Client: What surface of the target does this binder cover?

Consultant: The target is a bacterial OsmC family peroxiredoxin, and the binder covers an exposed strand edge and the helix beside it. A strand of the 85-residue minibinder pairs with that edge, while two of its helices rest against the target's helix. All structures and binding outcomes here come from a prediction model, not from any assay.

Client: The target's sequence is MEQTPPPVKKYKTFSFGTSLEWSGDRQGTARSEGKPDIAVSSPPEFKGIPGVWSPEDFFVSSVEQCTMTTFLAFGLRKGIPLKSYRSTAEGTLEFADGGYRFTHIVLRPAVTVGPEWTAAQVEELFHQAHDGCLIAASMRTEVVIEPVITIA

The starting binder's is QEEVVIVRITDAARRRYRRERRGLLRLFRAALGPRYSEEQIQQLVRAVLVWFIDRRLARRQGATDEQLAERFGPPLEERIIRAAQ

Here is the predicted structure of the unmutated complex.
Amino acid sequence: MEQTPPPVKKYKTFSFGTSLEWSGDRQGTARSEGKPDIAVSSPPEFKGIPGVWSPEDFFVSSVEQCTMTTFLAFGLRKGIPLKSYRSTAEGTLEFADGGYRFTHIVLRPAVTVGPEWTAAQVEELFHQAHDGCLIAASMRTEVVIEPVITIA
Amino acid sequence: QEEVVIVRITDAARRRYRRERRGLLRLFRAALGPRYSEEQIQQLVRAVLVWFIDRRLARRQGATDEQLAERFGPPLEERIIRAAQ
């Protein structure tokens, strides 16, 4: 009847805060303490203006950034001879499961790594980063990573 | 001189990686735990995972079964099972 609870491991909790102020039409200013302000808007597809970051852009960019920073956290600890890292990302917003949602995000990192590492070692690191990415773990969207790995 | 590899890591590939890693950790902790630290076991597991990926890359690039046997030896799964006994 009564179970012995499993051992409880205590974990730190982290808080991340932002604020947002309307600036007219479908635009605003996003703020976070100690950071530069970000002008924001609905995207043009939803009656916003072009050339300004949108919620959709932030959603896609968040997992793109998280993938890179997780890759770096593991890679730098292992002494990766990284020469460059750049990426693009694309999110697909479509009707699915009774409503519109982001069903897919494709991340396309391009990395150049010195010949001290093999392509397999770099690919393993992307698997580790994908599995460890907290943003990907927090969304229902399927995240696919298509790295281009150059050993040079 | 330059090597370029293009990869696709889907949800299925992520699940495979997680399953392989979990299975290898279980196997190596059971076989090596008394003699090896957790850090050493993690490093050994990573080396095996890299071996799996390297073999898959070679296959994807056109390696035949004969070429794989020459480069990588017998299937790693069999070698790990033997080493864990």

Each mutant is built on the best binder so far, the template, and compared with it. Take lysine in place of Arg18, which in the binder's first helix forms a salt bridge with the target's Asp131. Is that affinity-enhancing, affinity-reducing or affinity-neutral?

Consultant: Affinity-neutral, by prediction. The shorter lysine hardly reaches Asp131, which suggests that bridge contributes little. The template stays.

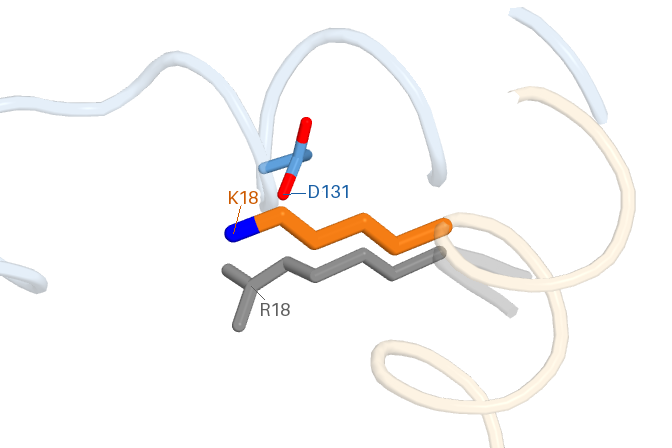
Lysine in place of Arg18 near the target's Asp131, with the old side chain gray, the new one orange and target residues blue. Each close-up shows one of several predicted models, with close polar atoms joined by dashes; some don't hold up in repeat predictions, and the text doesn't count them.

Client: In the same helix, try asparagine in place of Asp11 and aspartate in place of Ala13. Asp11 lies against the target's Glu142, and Ala13 grazes its His127. Will this mutant bind worse?

Consultant: No, it is predicted to bind better, and becomes the template. Asn11 hydrogen-bonds to the target's His130 and makes a backbone hydrogen bond with Glu142, while Asp13 still only grazes His127. The binder's Arg14 gains contacts with the target's Asp131, Ala137 and His130 backbone. Relieving repulsion between Asp11 and Glu142 is a plausible cause, but neither replacement appears alone.

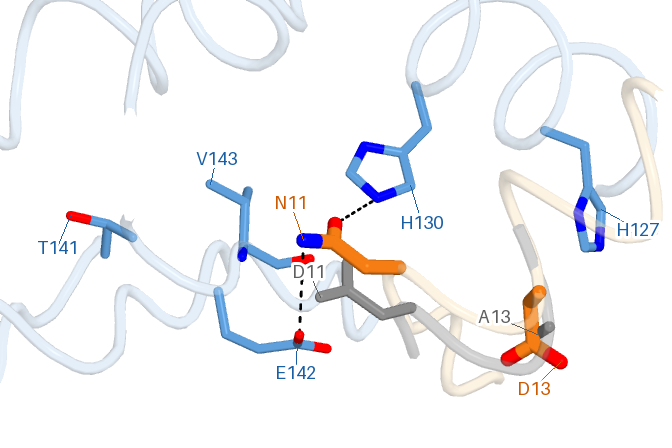
Asparagine in place of Asp11 and aspartate in place of Ala13, with the target's His127, His130 and Glu142.

Client: Val4, on the binder's strand, rests on the target's Thr150. With isoleucine in place of Val4, is binding tightened or loosened?

Consultant: Seemingly neither, in the model. Isoleucine only brushes the target's Val148, Ile149 and Thr150, so its extra carbon apparently finds nothing to fill. Valine stays.

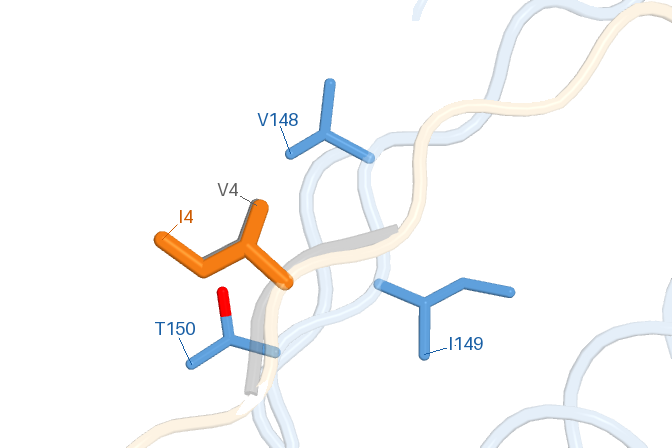
Isoleucine in place of Val4, with the target's Val148, Ile149 and Thr150.

Client: Glu2, just before that strand, also touches the target's Thr150. What does arginine in place of Glu2 do to binding?

Consultant: Nothing; predicted binding is unchanged. Arginine rests on Thr150 too, so charge seems unimportant beside this neutral residue. The template keeps glutamate.

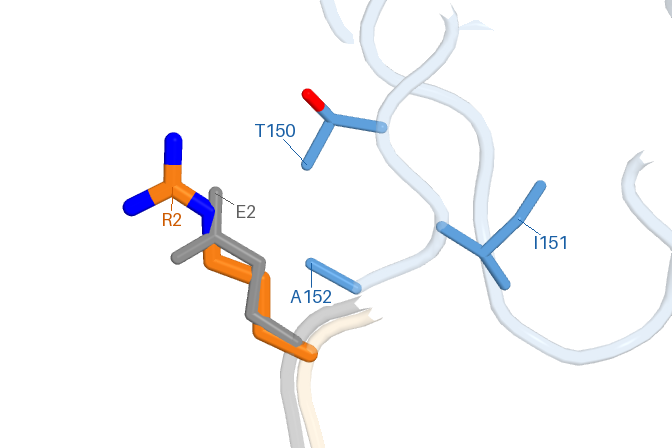
Arginine in place of Glu2, with the target's Thr150, Ile151 and Ala152.

Client: Tyr17, in the first helix, hydrogen-bonds to the target's Glu124 and lies across Glu124, His127, Gln128 and Asp131. How would you categorise glutamine in place of Tyr17?

Consultant: As affinity-reducing in the prediction, so tyrosine stays. Glutamine retains only the His127 contact, and the binder's Arg14 loses some of its hold. New salt bridges, from the binder's Arg21 and Arg56 to the target's Glu124 and Glu123, do not compensate. Probably a flexible amide cannot cover this helix as a broad ring does.

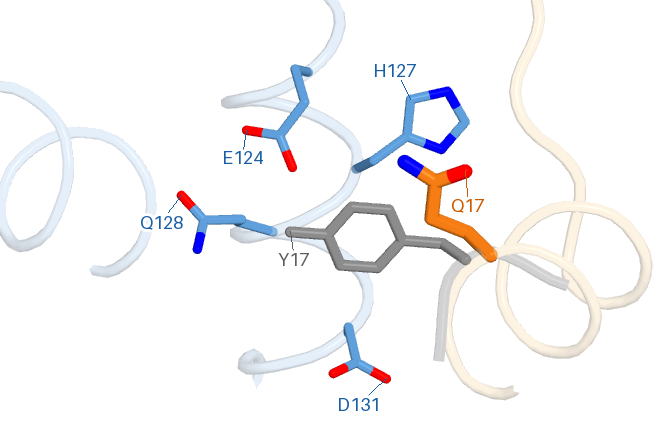
Glutamine in place of Tyr17, with the target's Glu124, His127, Gln128 and Asp131.

Client: The strand's Arg8 lies on the target's Val144 and forms a salt bridge with its Glu146. Does lysine in place of Arg8 make binding worse?

Consultant: No, the two are expected to bind about equally, and arginine stays. Lysine loses the bridge but still lies on both residues, which may be all this position needs.

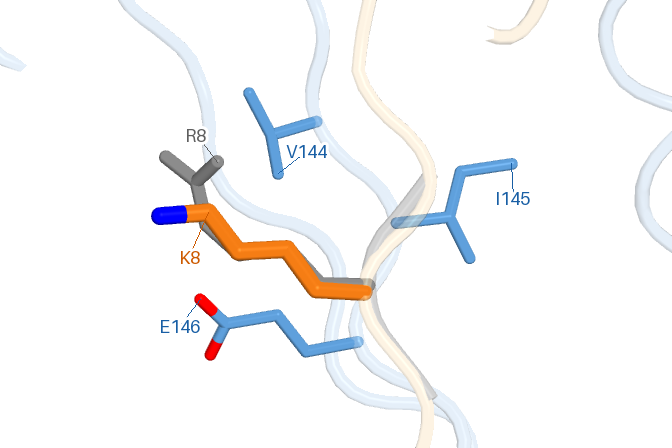
Lysine in place of Arg8, with the target's Val144, Ile145 and Glu146.

Client: Arg14 hydrogen-bonds to the backbone of the target's His130 and touches His130, Asp131 and Ala137. Does leucine in place of Arg14 tighten or loosen binding?

Consultant: Neither, by the look of the prediction. Leucine still sits on His130 and Asp131, although the hydrogen bonds to His130 from both this position and the binder's Asn11 disappear. Those bonds therefore seem dispensable. The template is unchanged.

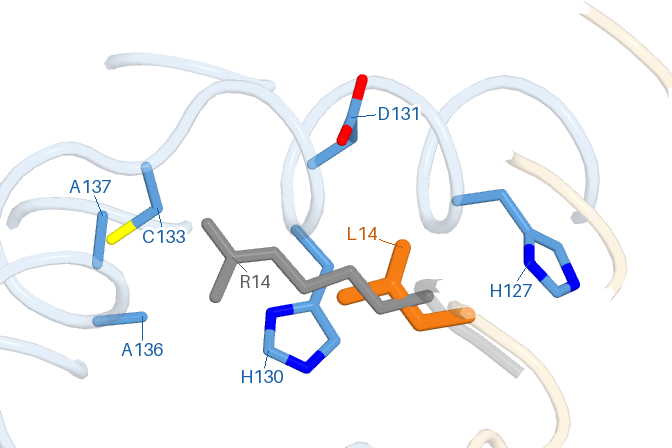
Leucine in place of Arg14, with the target's His130, Asp131 and Ala137.

Client: Gln43, in the binder's second helix, has no lasting contact with the target. What consequence does glutamate in place of Gln43 have?

Consultant: Predicted binding becomes stronger, making this the template. Glutamate has no lasting contact either. The binder's Arg56 gains a salt bridge with the target's Glu123, but that also appears in the Gln17 mutant, so the contacts do not really explain the gain.

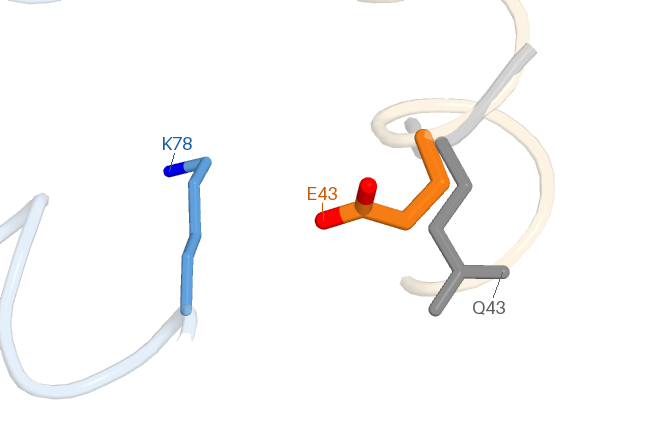
Glutamate in place of Gln43, with the target's Lys78.

Client: Arg46, in that helix, forms a salt bridge with the target's Glu124, hydrogen-bonds to its Gln121 backbone, and touches its Trp117 and positively charged Lys78. Which category fits alanine in place of Arg46?

Consultant: Affinity-neutral, as modelled, so arginine stays. Alanine scarcely reaches Lys78 or Glu124. Perhaps repulsion from Lys78 offsets what arginine's contacts provide, so that removing both costs little.

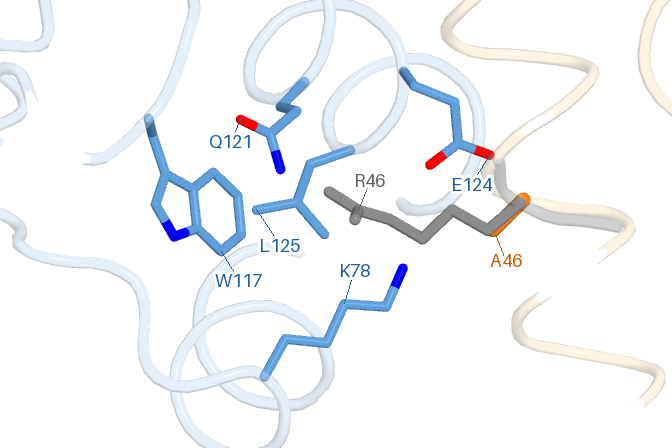
Alanine in place of Arg46, with the target's Lys78, Trp117, Gln121 and Glu124.

Client: Consider serine in place of Arg46, that same well-connected residue, with alanine in place of Ile6, a strand residue now just brushing the target's Pro147 and Val148. Is that mutant going to bind worse?

Consultant: No, about equally by prediction, and the template stands. Both small side chains make only faint contact, while the binder's Leu49 settles against the target's Glu124. Neither original side chain appears essential.

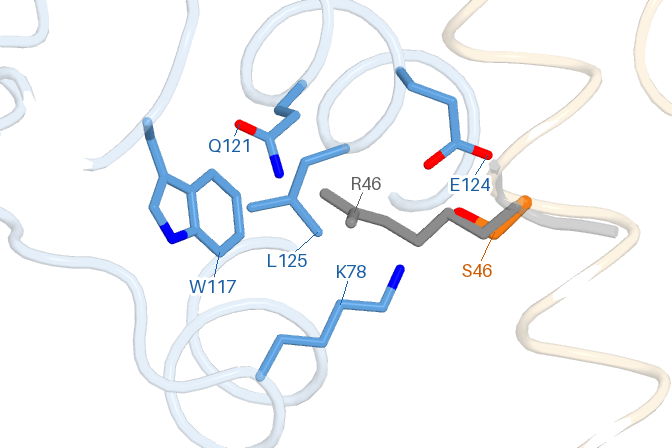
Serine in place of Arg46, with the target's Lys78, Trp117, Gln121 and Glu124.

Client: Now aspartate in place of Glu43, which has no lasting target contact, and tyrosine in place of Arg56, which pairs with the target's Glu123. Tightened or loosened?

Consultant: Apparently neither, in the computed result, so neither replacement is kept. Both new residues lack any persistent hold on the target. The bridge to Glu123 looks expendable, unless the two changes cancel.

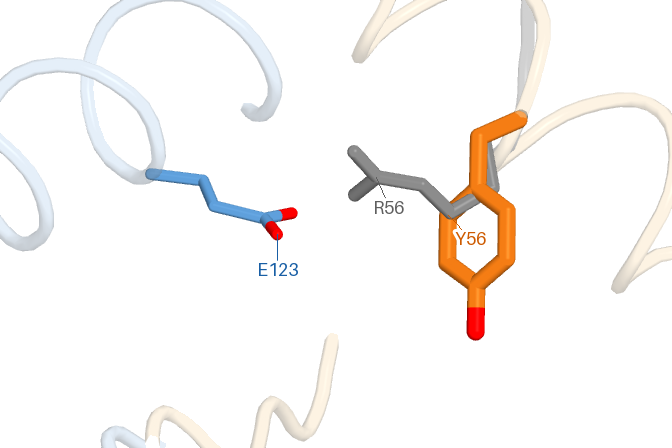
Tyrosine in place of Arg56, with the target's Glu123.

Client: Thr10, in the loop after the binder's strand, skims the target's His130 and Glu142 through Val144. Asp54, in the second helix, rests on the target's Ala120. What follows from proline in place of Thr10 and alanine in place of Asp54?

Consultant: Predicted binding becomes far weaker, and the template stays. The model cannot place this mutant on the target with confidence, so there are no reliable contacts to read. Proline restricts the backbone and lacks an amide hydrogen, which could disturb the adjoining strand, but the loss of Asp54 may also be responsible.

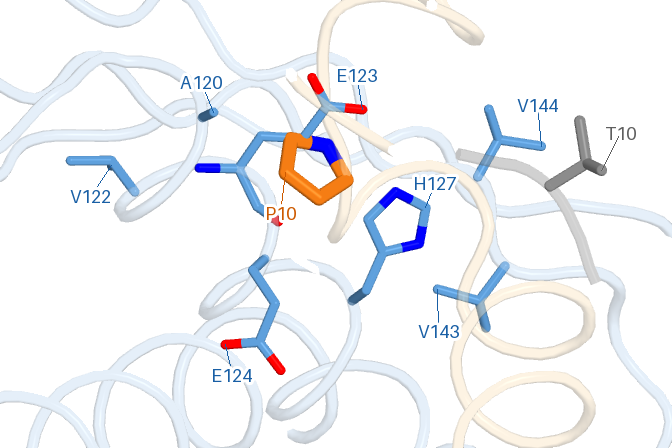
Proline in place of Thr10, with the mutant laid onto the template's pose and target residues including His127, Val143 and Val144.

Client: Ile53, in the second helix, sits against the target's Ala120, Glu123 and Glu124. How do you classify arginine in place of Ile53?

Consultant: Strongly affinity-reducing, according to the prediction, so isoleucine stays. Arginine keeps those contacts and adds a salt bridge with Glu124 and a hydrogen bond to the target's His127. However, the binder's Arg46 loses the target's Trp117 and Gln121, and its Arg18 loses packing on Asp131. I infer that a long, charged side chain fits poorly here and shifts the interface, despite the acidic neighbours.

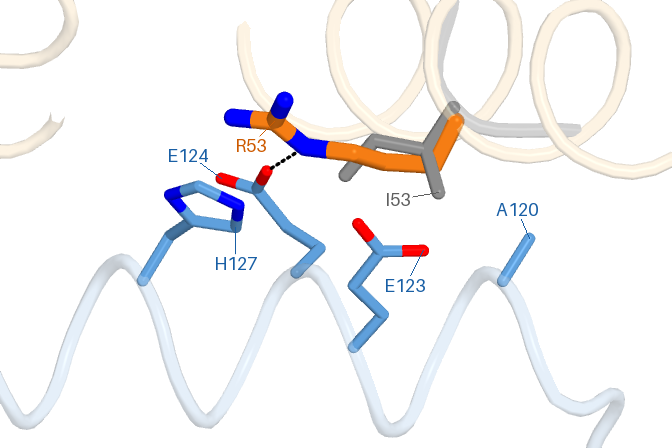
Arginine in place of Ile53, with the target's Ala120, Glu123, Glu124 and His127.

Client: Back to Ile6, with its light touch on the target's Pro147 and Val148. Will arginine in place of Ile6 bind worse?

Consultant: No, better in the model, and this becomes the template. Arginine lies against Val148 without forming a salt bridge. Its long carbon chain probably gives it reach that isoleucine and alanine lack.

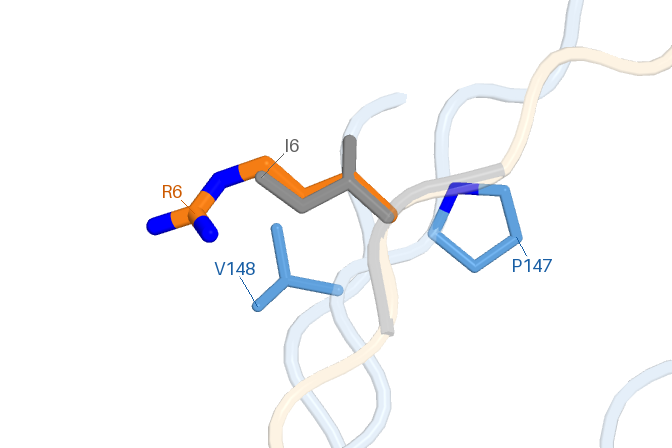
Arginine in place of Ile6, with the target's Pro147 and Val148.

Client: Arg79, in the binder's fourth helix, makes no sustained target contact. With glutamine in place of Arg79, is binding tighter or looser?

Consultant: Neither, as far as the prediction shows. Glutamine also stays clear of the target, presumably too distant to matter. Arginine remains.

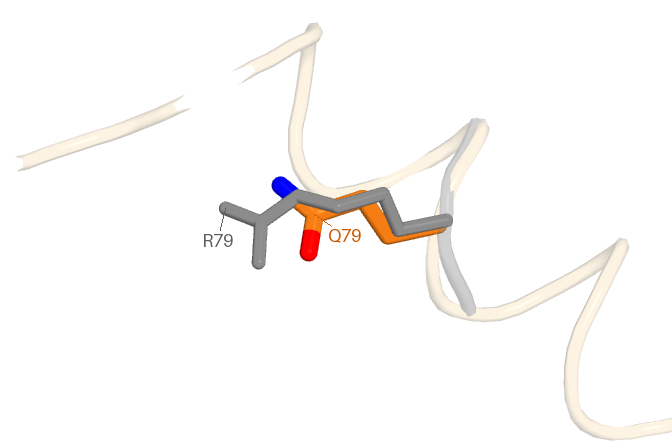
Glutamine in place of Arg79, with no target residue close enough to draw.

Client: Arg6 now lies on the target's Val148. What effect does phenylalanine in place of Arg6 have?

Consultant: None on predicted binding, so the template keeps arginine. The ring covers Val148 as well, suggesting that this position rewards reach more than charge.

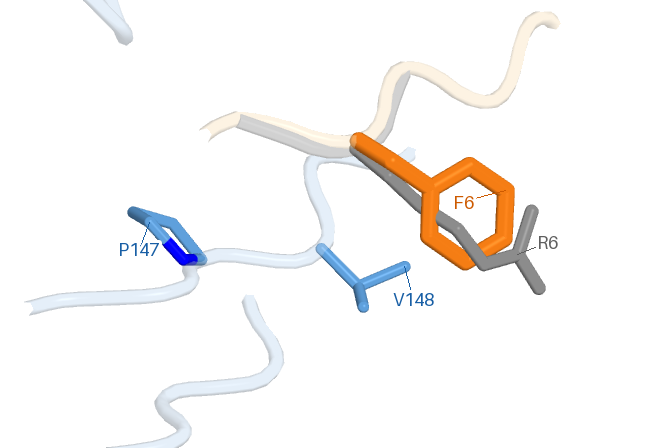
Phenylalanine in place of Arg6, with the target's Pro147 and Val148.

Client: Take lysine in place of Tyr17 with glutamine in place of Arg46. Both old residues bond to the target's Glu124; Tyr17 also covers His127, Gln128 and Asp131, while Arg46 reaches Lys78, Trp117 and Gln121. Enhancing, reducing or neutral?

Consultant: Predicted to be affinity-reducing, so neither is kept. Lys17 forms a salt bridge with Glu124 and touches His127, and Gln46 hydrogen-bonds to Glu124, but their other contacts go. Losing the ring is the likelier cause, since position 46 tolerates alanine and serine, though this pair cannot prove it.

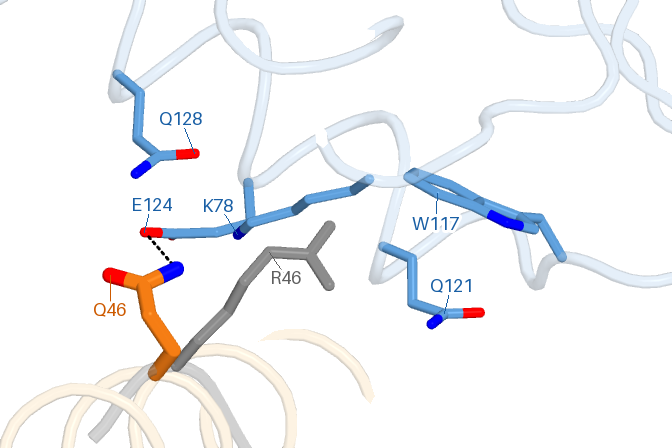
Glutamine in place of Arg46, with the target's Lys78, Trp117, Gln121, Glu124 and Gln128.

Client: Leu49, in the second helix, only grazes the target's Glu124. Does phenylalanine in place of Leu49 bind worse?

Consultant: No, about equally in the model, and leucine stays. The ring lies more fully against Glu124, but covering a charged side chain seems to bring little.

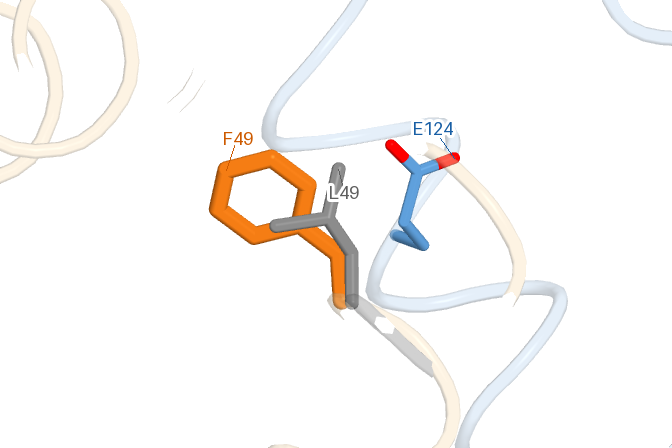
Phenylalanine in place of Leu49, with the target's Glu124.

Client: Which design comes out best overall?

Consultant: The template carrying Arg6, Asn11, Asp13 and Glu43. It is predicted to bind far better than the starting design, with a confidently modelled interface. Its sequence is QEEVVRVRITNADRRRYRRERRGLLRLFRAALGPRYSEEQIQELVRAVLVWFIDRRLARRQGATDEQLAERFGPPLEERIIRAAQ

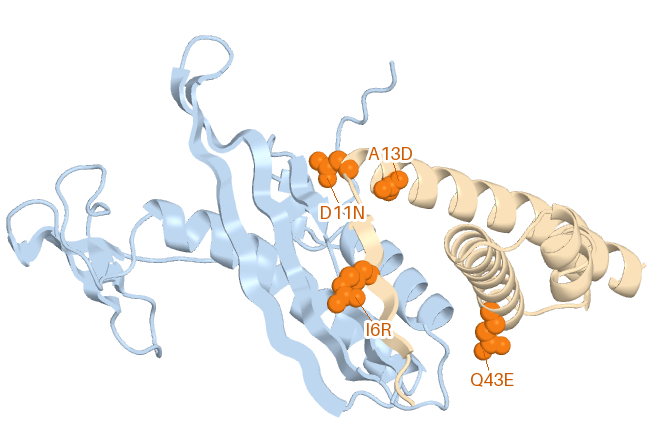
The whole final complex, with the target pale blue, the binder pale orange and side chains that differ from the start as orange spheres.

Client: So what does this target want from a binder?

Consultant: The predictions favor a strand whose backbone pairs with the target's Ile145, Pro147, Ile149 and Ile151, here through the binder's Ile9, Val7, Val5 and Glu3. The nonpolar side chains of Val5, Val7 and Ile9 also meet the target's helix, although none of those residues is varied. Position 6 does best with a side chain large enough to cover the target's Val148, such as arginine or phenylalanine.

On the binder's helices, the predictions favor tyrosine at 17, spread over the target's Glu124, His127 and Gln128, and compact, nonpolar isoleucine at 53, beside its Ala120. They also favor neutral asparagine at 11, next to the target's Glu142, though only as tried alongside Asp13, and glutamate over glutamine at 43, for unclear reasons.

They argue against trading the ring at 17 for a flexible polar chain, putting arginine at 53, or combining proline at 10 with alanine at 54. Salt bridges are a poor guide here: those from binder positions 8, 18, 46 and 56 can each go with little predicted cost, while new ones do not rescue mutants that lose packing.